Edits to a minibinder against a MarR-type helix-turn-helix protein

The binder covers a mostly helical surface of an HTH marR-type domain-containing protein from Acidobacteriota, where small and nonpolar side chains lie among polar and basic ones. The binder has 81 residues and faces the target with helices 1, 2 and 4 and the loop after helix 1. Every structure and outcome here reflects how a computer model sees the interface, and none comes from an experiment.

Target sequence: MPRTTRSSDLPDVLAFMEGLWAVVHRMERLSKQMAAHGGVTGPQRLVLRLIGLFPGISAGDLAATLHLHPSTLTGVLRRLEAQQLLTRQPAAEDRRRTTLTLTRQGQRVSRNVRQTVEGAVAAALAQSPRAHRIATRRFLARLAACLDQELS

Starting binder sequence: MDKEFEDILKDLHFMLMMGGLDSEEYKDFYERLADAMERKGVTDPDYVELADLLYQNSQADQEEIIKIEDKILEVVRKLLS

The two are predicted to dock like this:
């Protein structure tokens, strides 16, 4: 990307900003809707998804994957366990080490993408050519880098 | 910034950006923040404001929680800046 913005680029910049704001606003509304309607919060859903993808993952490995402090993850796991969406089990090779698995209900919640941001993203990707998916990811990464430069 | 506060704020920021917290999660963060503030003698008005907002949301239902989450995010970002 050029280091300077030409004045002739302004309509394109405004169009991208409007599109980006529209996406962000709708993601925020949907995320709040997920939590308000008796579902799990966004972070709780992410944790369920990772446990489903990596059955038997330890809490320590999960915290490292998410870049969360262990006490934060412990709180999230406690709430999911209270909702009967996961269980802890002793590891076969070391009974002092516990592993995390989804319950049947946790599997259903994890796989149900209706009214979730993940579901909307998946639908958009399914309706988009692979070239668009690749180009869009590259643009988002470039924008993030440009934004990081302005924040520094 | 003190590492303990930085960890609390970064994790809280992550959870807010990923779609928010429920009341029990706010209670956990409130207790961590308030305990750290007490142990380290922190009285900075921005930390006091954050603790008050976290406490309010720890006592609220989900509909009430979302009303002040933008303010909480604003204070967290100010403290992280």

Each step edits the binder and is compared with the running best, initially the starting design.

Step 1. With E25M+D70N, predicted affinity falls. Binder E25, in helix 2, hydrogen-bonds to target Q44, while binder D70, in helix 4, only grazes target K32. The variant has no reliable placement on the target. Methionine is a poor hydrogen-bonding partner, which may explain the loss, although the pair also removes two negative charges facing a basic surface.

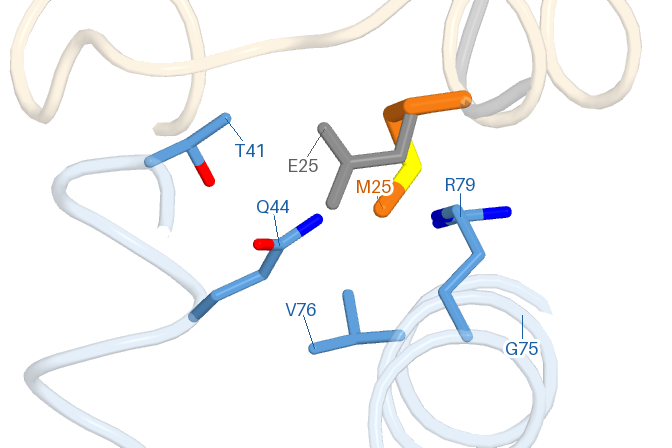
E25M overlaid on the starting pose, with the old side chain gray, the new one orange and target T41, Q44, G75, V76 and R79 blue. These views use one predicted model apiece and draw its polar contacts as dashes; the description keeps to bonds found in a majority of the models.

Step 2. E25A+R32Q ranks lower than the starting design. Alanine cannot reach target Q44, and glutamine is shorter than binder R32, which hydrogen-bonds from helix 2 to target S71 and T72. No dependable pose emerges, plausibly because two polar attachments of one helix are disturbed together.

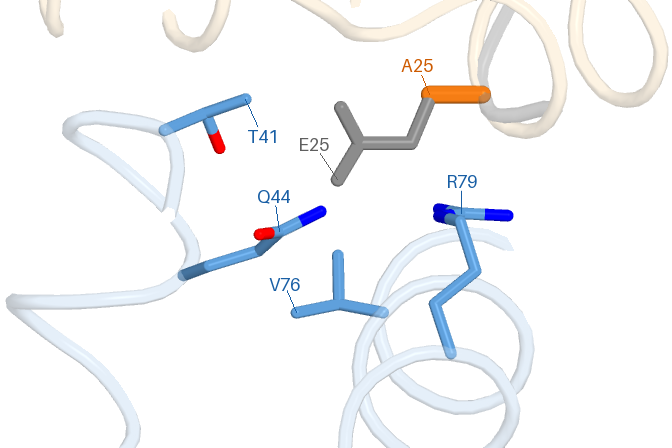
E25A overlaid on the starting pose, near target T41, Q44, V76 and R79.

Step 3. M18H+D28W+E69W raises predicted affinity sharply and becomes the running best. In helix 1, binder H18 rests against target P43 as methionine did. In helix 2, binder W28 trades the aspartate's salt bridge with target R78 for contact with G75 and R78 and a hydrogen bond to the S71 backbone. In helix 4, where E69 had no lasting partner, binder W69 lies across target S31, K32 and A35. Elsewhere, binder M17 gains contact with target E28, and binder Q62 now hydrogen-bonds to the backbone of target A35. Broad indole rings suit the flat surface offered by small residues and the stems of basic side chains, so the tryptophans are likely contributors, but no edit is tested alone.

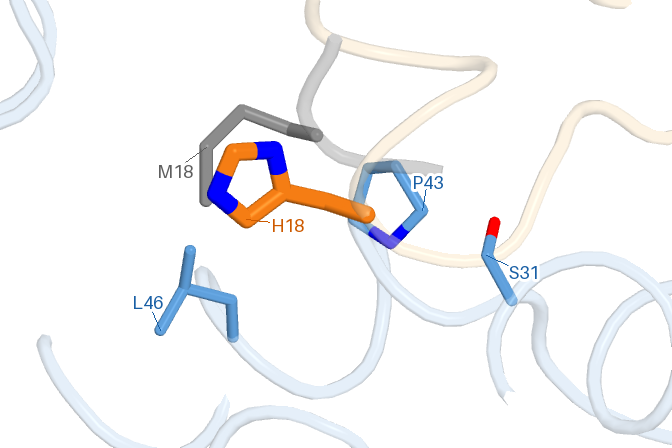
M18H beside target S31, P43 and L46.

Step 4. For W28D+W69R, predicted binding is greatly reduced. Both binder tryptophans disappear, along with any well-defined pose. Aspartate cannot cover target G75 and R78 as the ring does, and arginine would bring positive charge close to target K32. The result suggests that at least one tryptophan matters.

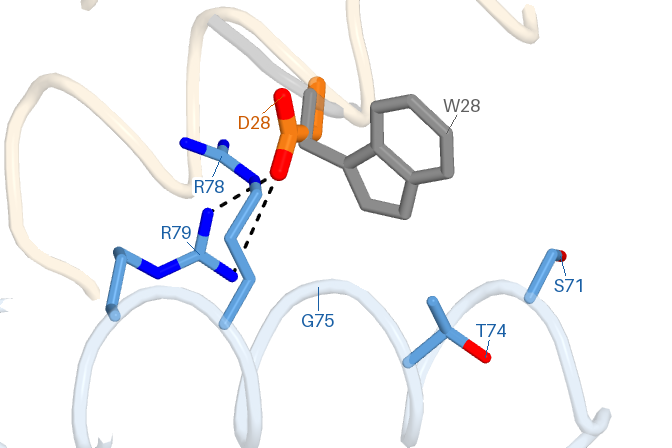
W28D with target S71, T74, G75, R78 and R79.

Step 5. D11T+H18M+D70Y ranks far lower. In the running best, binder D11 in helix 1 touches target L68 and hydrogen-bonds to T72 and the H69 backbone, binder H18 meets target P43, and binder D70 forms a salt bridge with target K32. The variant cannot be placed with confidence. Methionine already contacted P43 in the starting design, so the two lost carboxylates are the likelier cause.

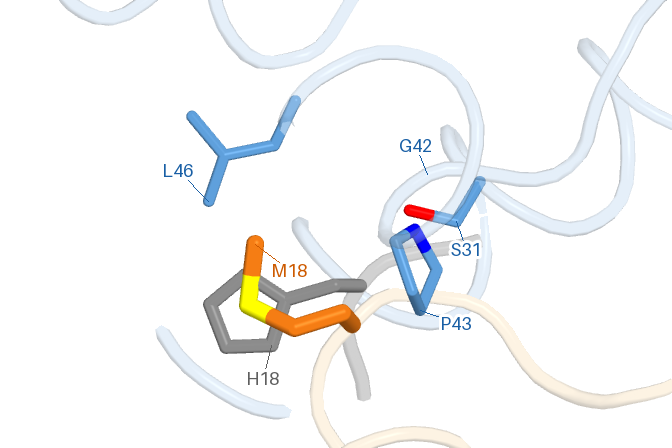
H18M next to target S31, G42, P43 and L46.

Step 6. With F14W+I66V, predicted binding is improved, and both edits are carried forward. In helix 1, binder F14 reached only target L68, whereas W14 reaches P43, L46, L66 and L68. In helix 4, binder V66 keeps the isoleucine's contacts with target A35 and A36 but lets go of K32. The larger ring probably drives the gain by filling more of a hydrophobic patch.

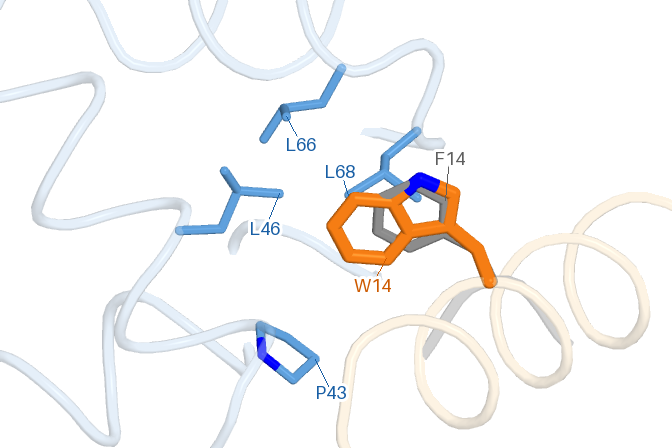
F14W among target P43, L46, L66 and L68.

Step 7. E24P+F29Y lowers predicted affinity steeply. In helix 2, binder E24 lies against target R79 and binder F29 against target T72, but the variant's position is uncertain. Proline removes an acid beside the arginine and constrains the backbone, while tyrosine adds a hydroxyl that may not fit. Either could be responsible.

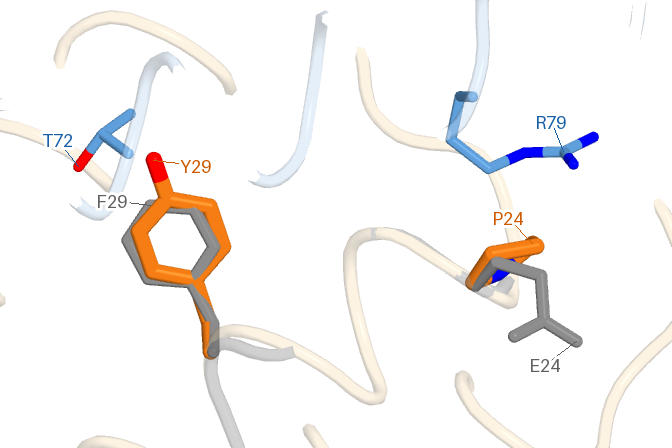
F29Y and E24P overlaid on the earlier pose, with target T72 and R79.

Step 8. L21S+D22G, in the loop after helix 1, ranks far below the running best. Binder L21 only brushes target T41, but binder D22 touches T41, hydrogen-bonds to Q44 and forms a salt bridge with R79. Glycine has no side chain for these tasks, and both edits may loosen the loop. No convincing pose remains.

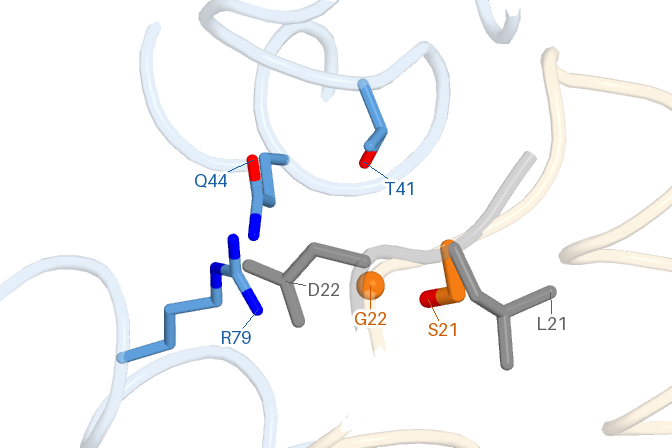
D22G and L21S near target T41, Q44 and R79.

Step 9. With L21M+E24D+F29Y, predicted affinity falls a long way, although the binder still adopts a defined pose. Binder M21 is as marginal at target T41 as leucine was, and binder D24 adds a salt bridge to the existing contact with target R79. Binder Y29, however, retains little of the phenylalanine's contact with target T72. That is the only visible loss and echoes step 7, but it does not fully explain so large a drop.

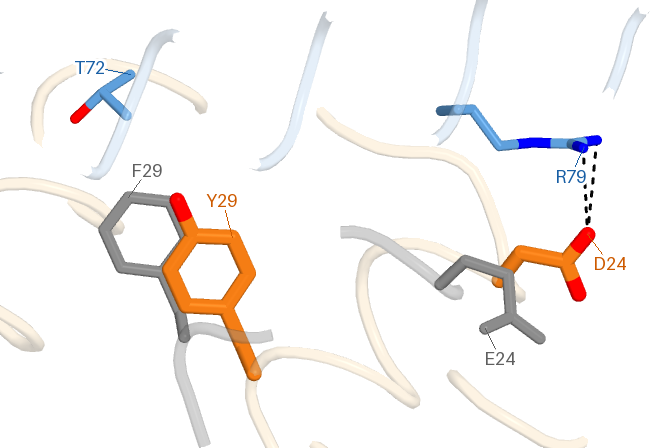
E24D and F29Y with target T72 and R79.

Step 10. M17S+D22F+Q62Y greatly reduces predicted binding. In the running best, binder M17 in helix 1 meets target E28 and hydrogen-bonds through its backbone to S31, binder D22 links target Q44 and R79, and binder Q62 in helix 4 bonds to the target A35 backbone. The variant has no trustworthy pose. Serine offers less surface, phenylalanine cannot form a salt bridge, and tyrosine may be too bulky for the glutamine's place.

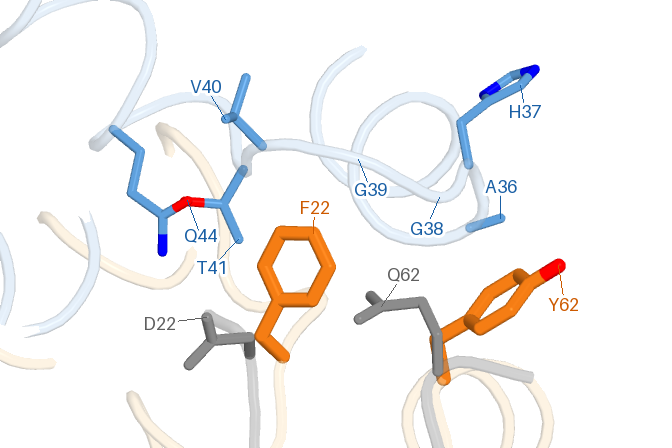
D22F and Q62Y overlaid on the earlier pose, near target A36 through T41 and Q44.

Step 11. D11N+D22W+R32Q ranks much lower. The edits alter both binder side chains that hydrogen-bond to target T72, D11 and R32, and replace the loop carboxylate paired with target R79 by a large ring. The complex is no longer well defined. Three charged attachments change at once, so their shares cannot be separated.

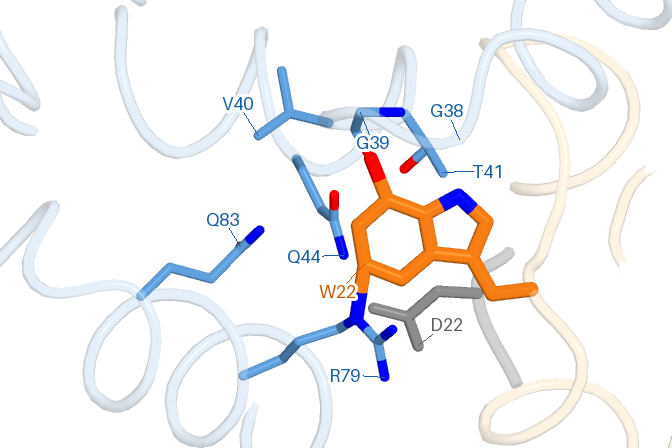
D22W with target G38 through T41, Q44, R79 and Q83.

Step 12. Under D11N+M15Y, predicted affinity drops sharply, and the pose is unresolved. Asparagine resembles binder D11 in size but, being neutral, may accept the hydrogen bonds from target T72 and the H69 backbone less well. Binder M15, in helix 1, fits against target P43, T72 and V76, where a rigid tyrosine could crowd the interface.

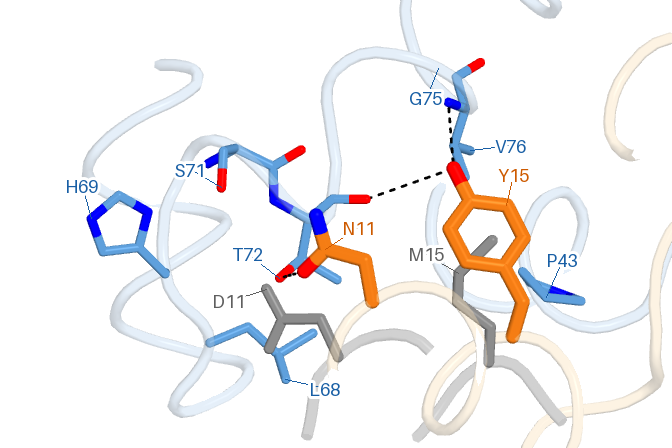
D11N and M15Y with target P43, L68, H69, T72 and V76.

Step 13. D22E+F29L ranks far lower, though it keeps a defined pose. Binder E22 preserves the aspartate's contacts with target T41, Q44 and R79, while binder L29 scarcely reaches target T72. Binder E25 also loses touch with target R79, and binder V66 gains contact with target K32. Weaker packing at T72, as in step 9, is a plausible cause, but the longer loop side chain may also unsettle its neighbors.

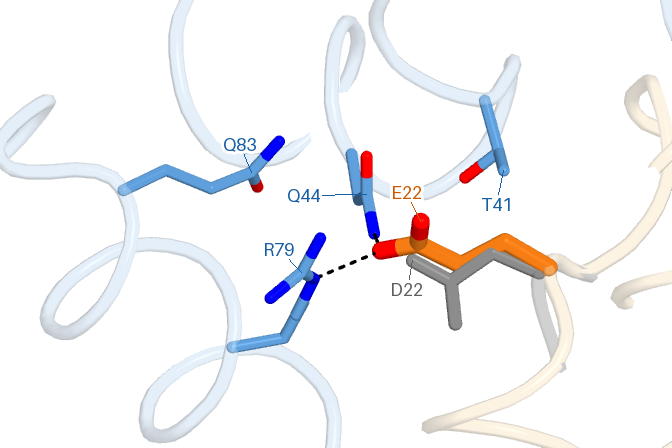
D22E beside target T41, Q44, R79 and Q83.

Step 14. K10H+M17F improves predicted binding and becomes the running best. Both edits lie in helix 1. Binder K10 had no steady partner, and H10 makes only a glancing contact with target H67. Binder F17 keeps the backbone hydrogen bond to target S31, while its side chain meets M27 rather than E28. Methionine is a natural partner for an aromatic ring, which may account for the gain, although removing a positive charge could also help.

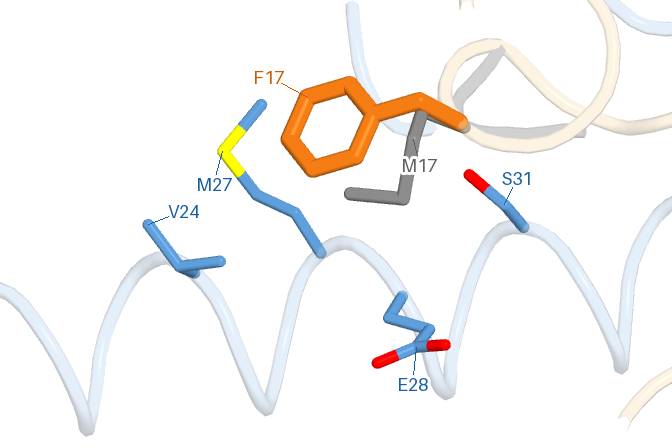
M17F with target V24, M27, E28 and S31.

Step 15. With W14F+Q62P, predicted affinity falls. Binder F14 touches only target L68, giving up P43, L46 and L66. Binder P62 lies against target G38 but lacks the glutamine's hydrogen bond to the A35 backbone. Binder D22 picks up a contact with target T41, which evidently does not compensate.

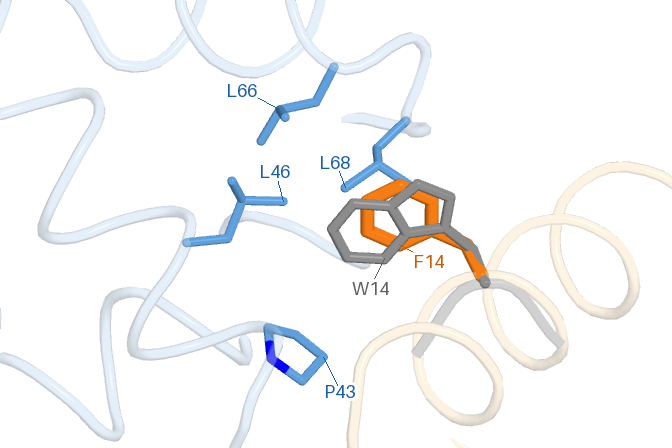
W14F among target P43, L46, L66 and L68.

Step 16. W14F+V42N also ranks below the running best. Binder F14 again retreats to target L68 alone, while binder position 42, in a loop, has no stable target contact as either valine or asparagine. This is the clearest support for W14, although an effect of N42 on the binder's own fold cannot be excluded.

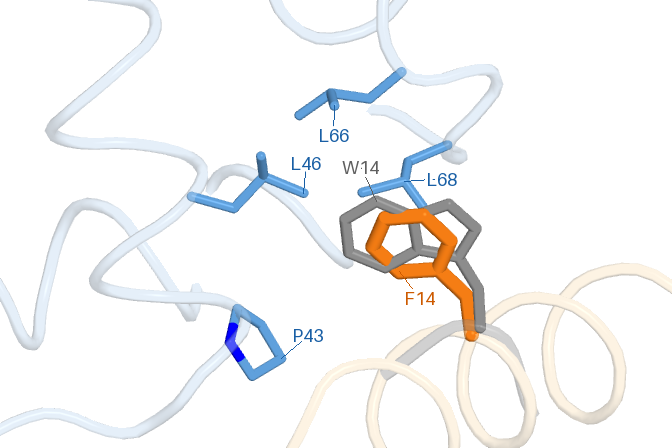
W14F shown against target P43, L46, L66 and L68.

Step 17. G20Q+E24M+E25K reduces predicted binding by a wide margin, and no reliable complex forms in the model. Binder G20 sits in the loop, lightly touching target A35, T41 and P43, where a side chain may lack room. Binder E24 and E25 both meet target R79, and E25 hydrogen-bonds to Q44. Neutralizing one acid and reversing the other's charge probably makes that arginine an unfavorable neighbor.

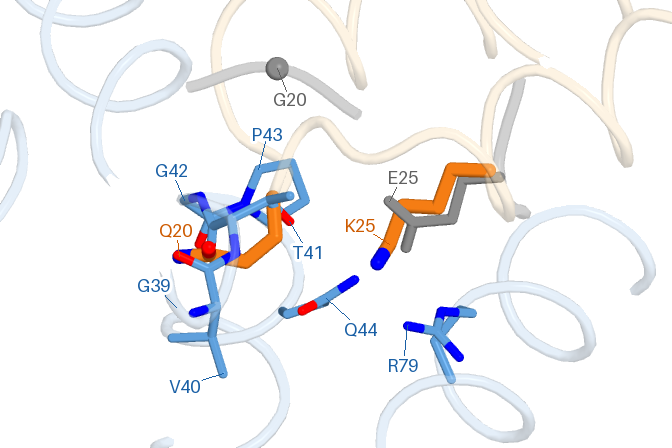
E25K and G20Q overlaid on the earlier pose, near target G39 through Q44 and R79.

Step 18. For F17H+G19A+E25L, predicted affinity falls heavily. Binder F17 and the loop residue G19 both hydrogen-bond through their backbones to target S31, but the variant has no settled pose. Histidine is a more polar partner for target M27, alanine may distort the turn, and leucine cannot replace the bond from binder E25 to target Q44.

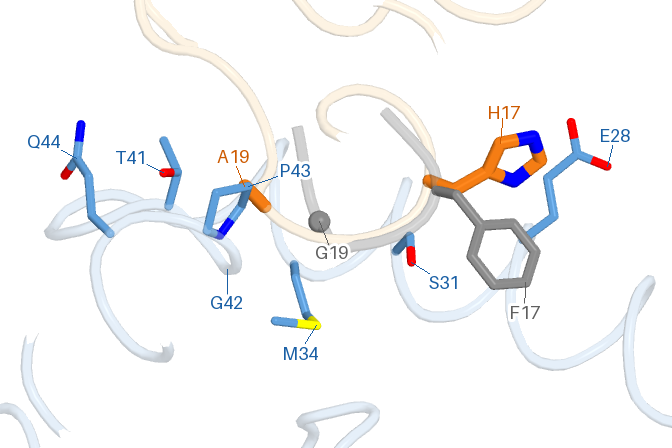
G19A and F17H overlaid on the earlier pose, near target E28, S31, M34 and T41 through Q44.

The best design overall is the one from step 14, which carries K10H+F14W+M17F+M18H+D28W+I66V+E69W. It ranks far higher than the starting design, and its predicted interface is confident.

Final binder sequence: MDKEFEDILHDLHWMLFHGGLDSEEYKWFYERLADAMERKGVTDPDYVELADLLYQNSQADQEEIVKIWDKILEVVRKLLS

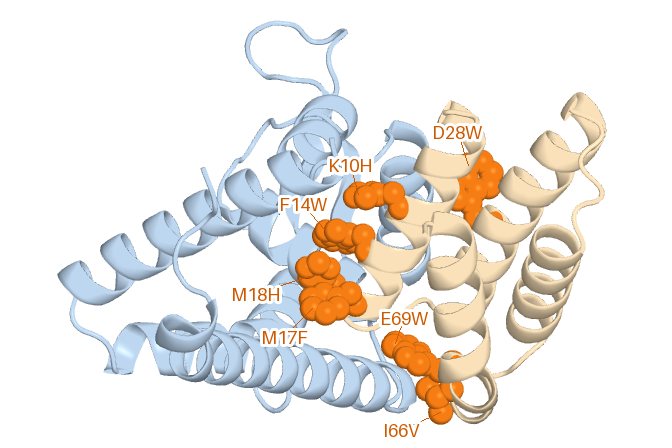
The final complex, with the target pale blue, the binder pale orange and side chains that differ from the start as orange spheres.

The predictions favor large aromatic side chains around a conserved polar network. Tryptophan at binder position 14, covering target P43, L46, L66 and L68, is the best-supported gain. Binder W28 over target G75 and R78, W69 over target S31, K32 and A35, and F17 against target M27 are also favored, though each arrives with other edits. Binder M15 and H18 complete the cover of target P43, and phenylalanine appears preferable to tyrosine or leucine at binder position 29, beside target T72.

On the polar side, the predictions favor keeping binder D11 and R32 for target T72 and its neighbors, binder D22, E24 and E25 for the Q44 and R79 region, and binder D70 for target K32. Binder Q62 supplies a hydrogen bond to the target A35 backbone. Because all edits are tested in groups, these preferences remain inferences. The predictions argue against stripping those acids, placing positive charge near target K32 or R79, adding side chains at binder G19 and G20, or shrinking the tryptophans.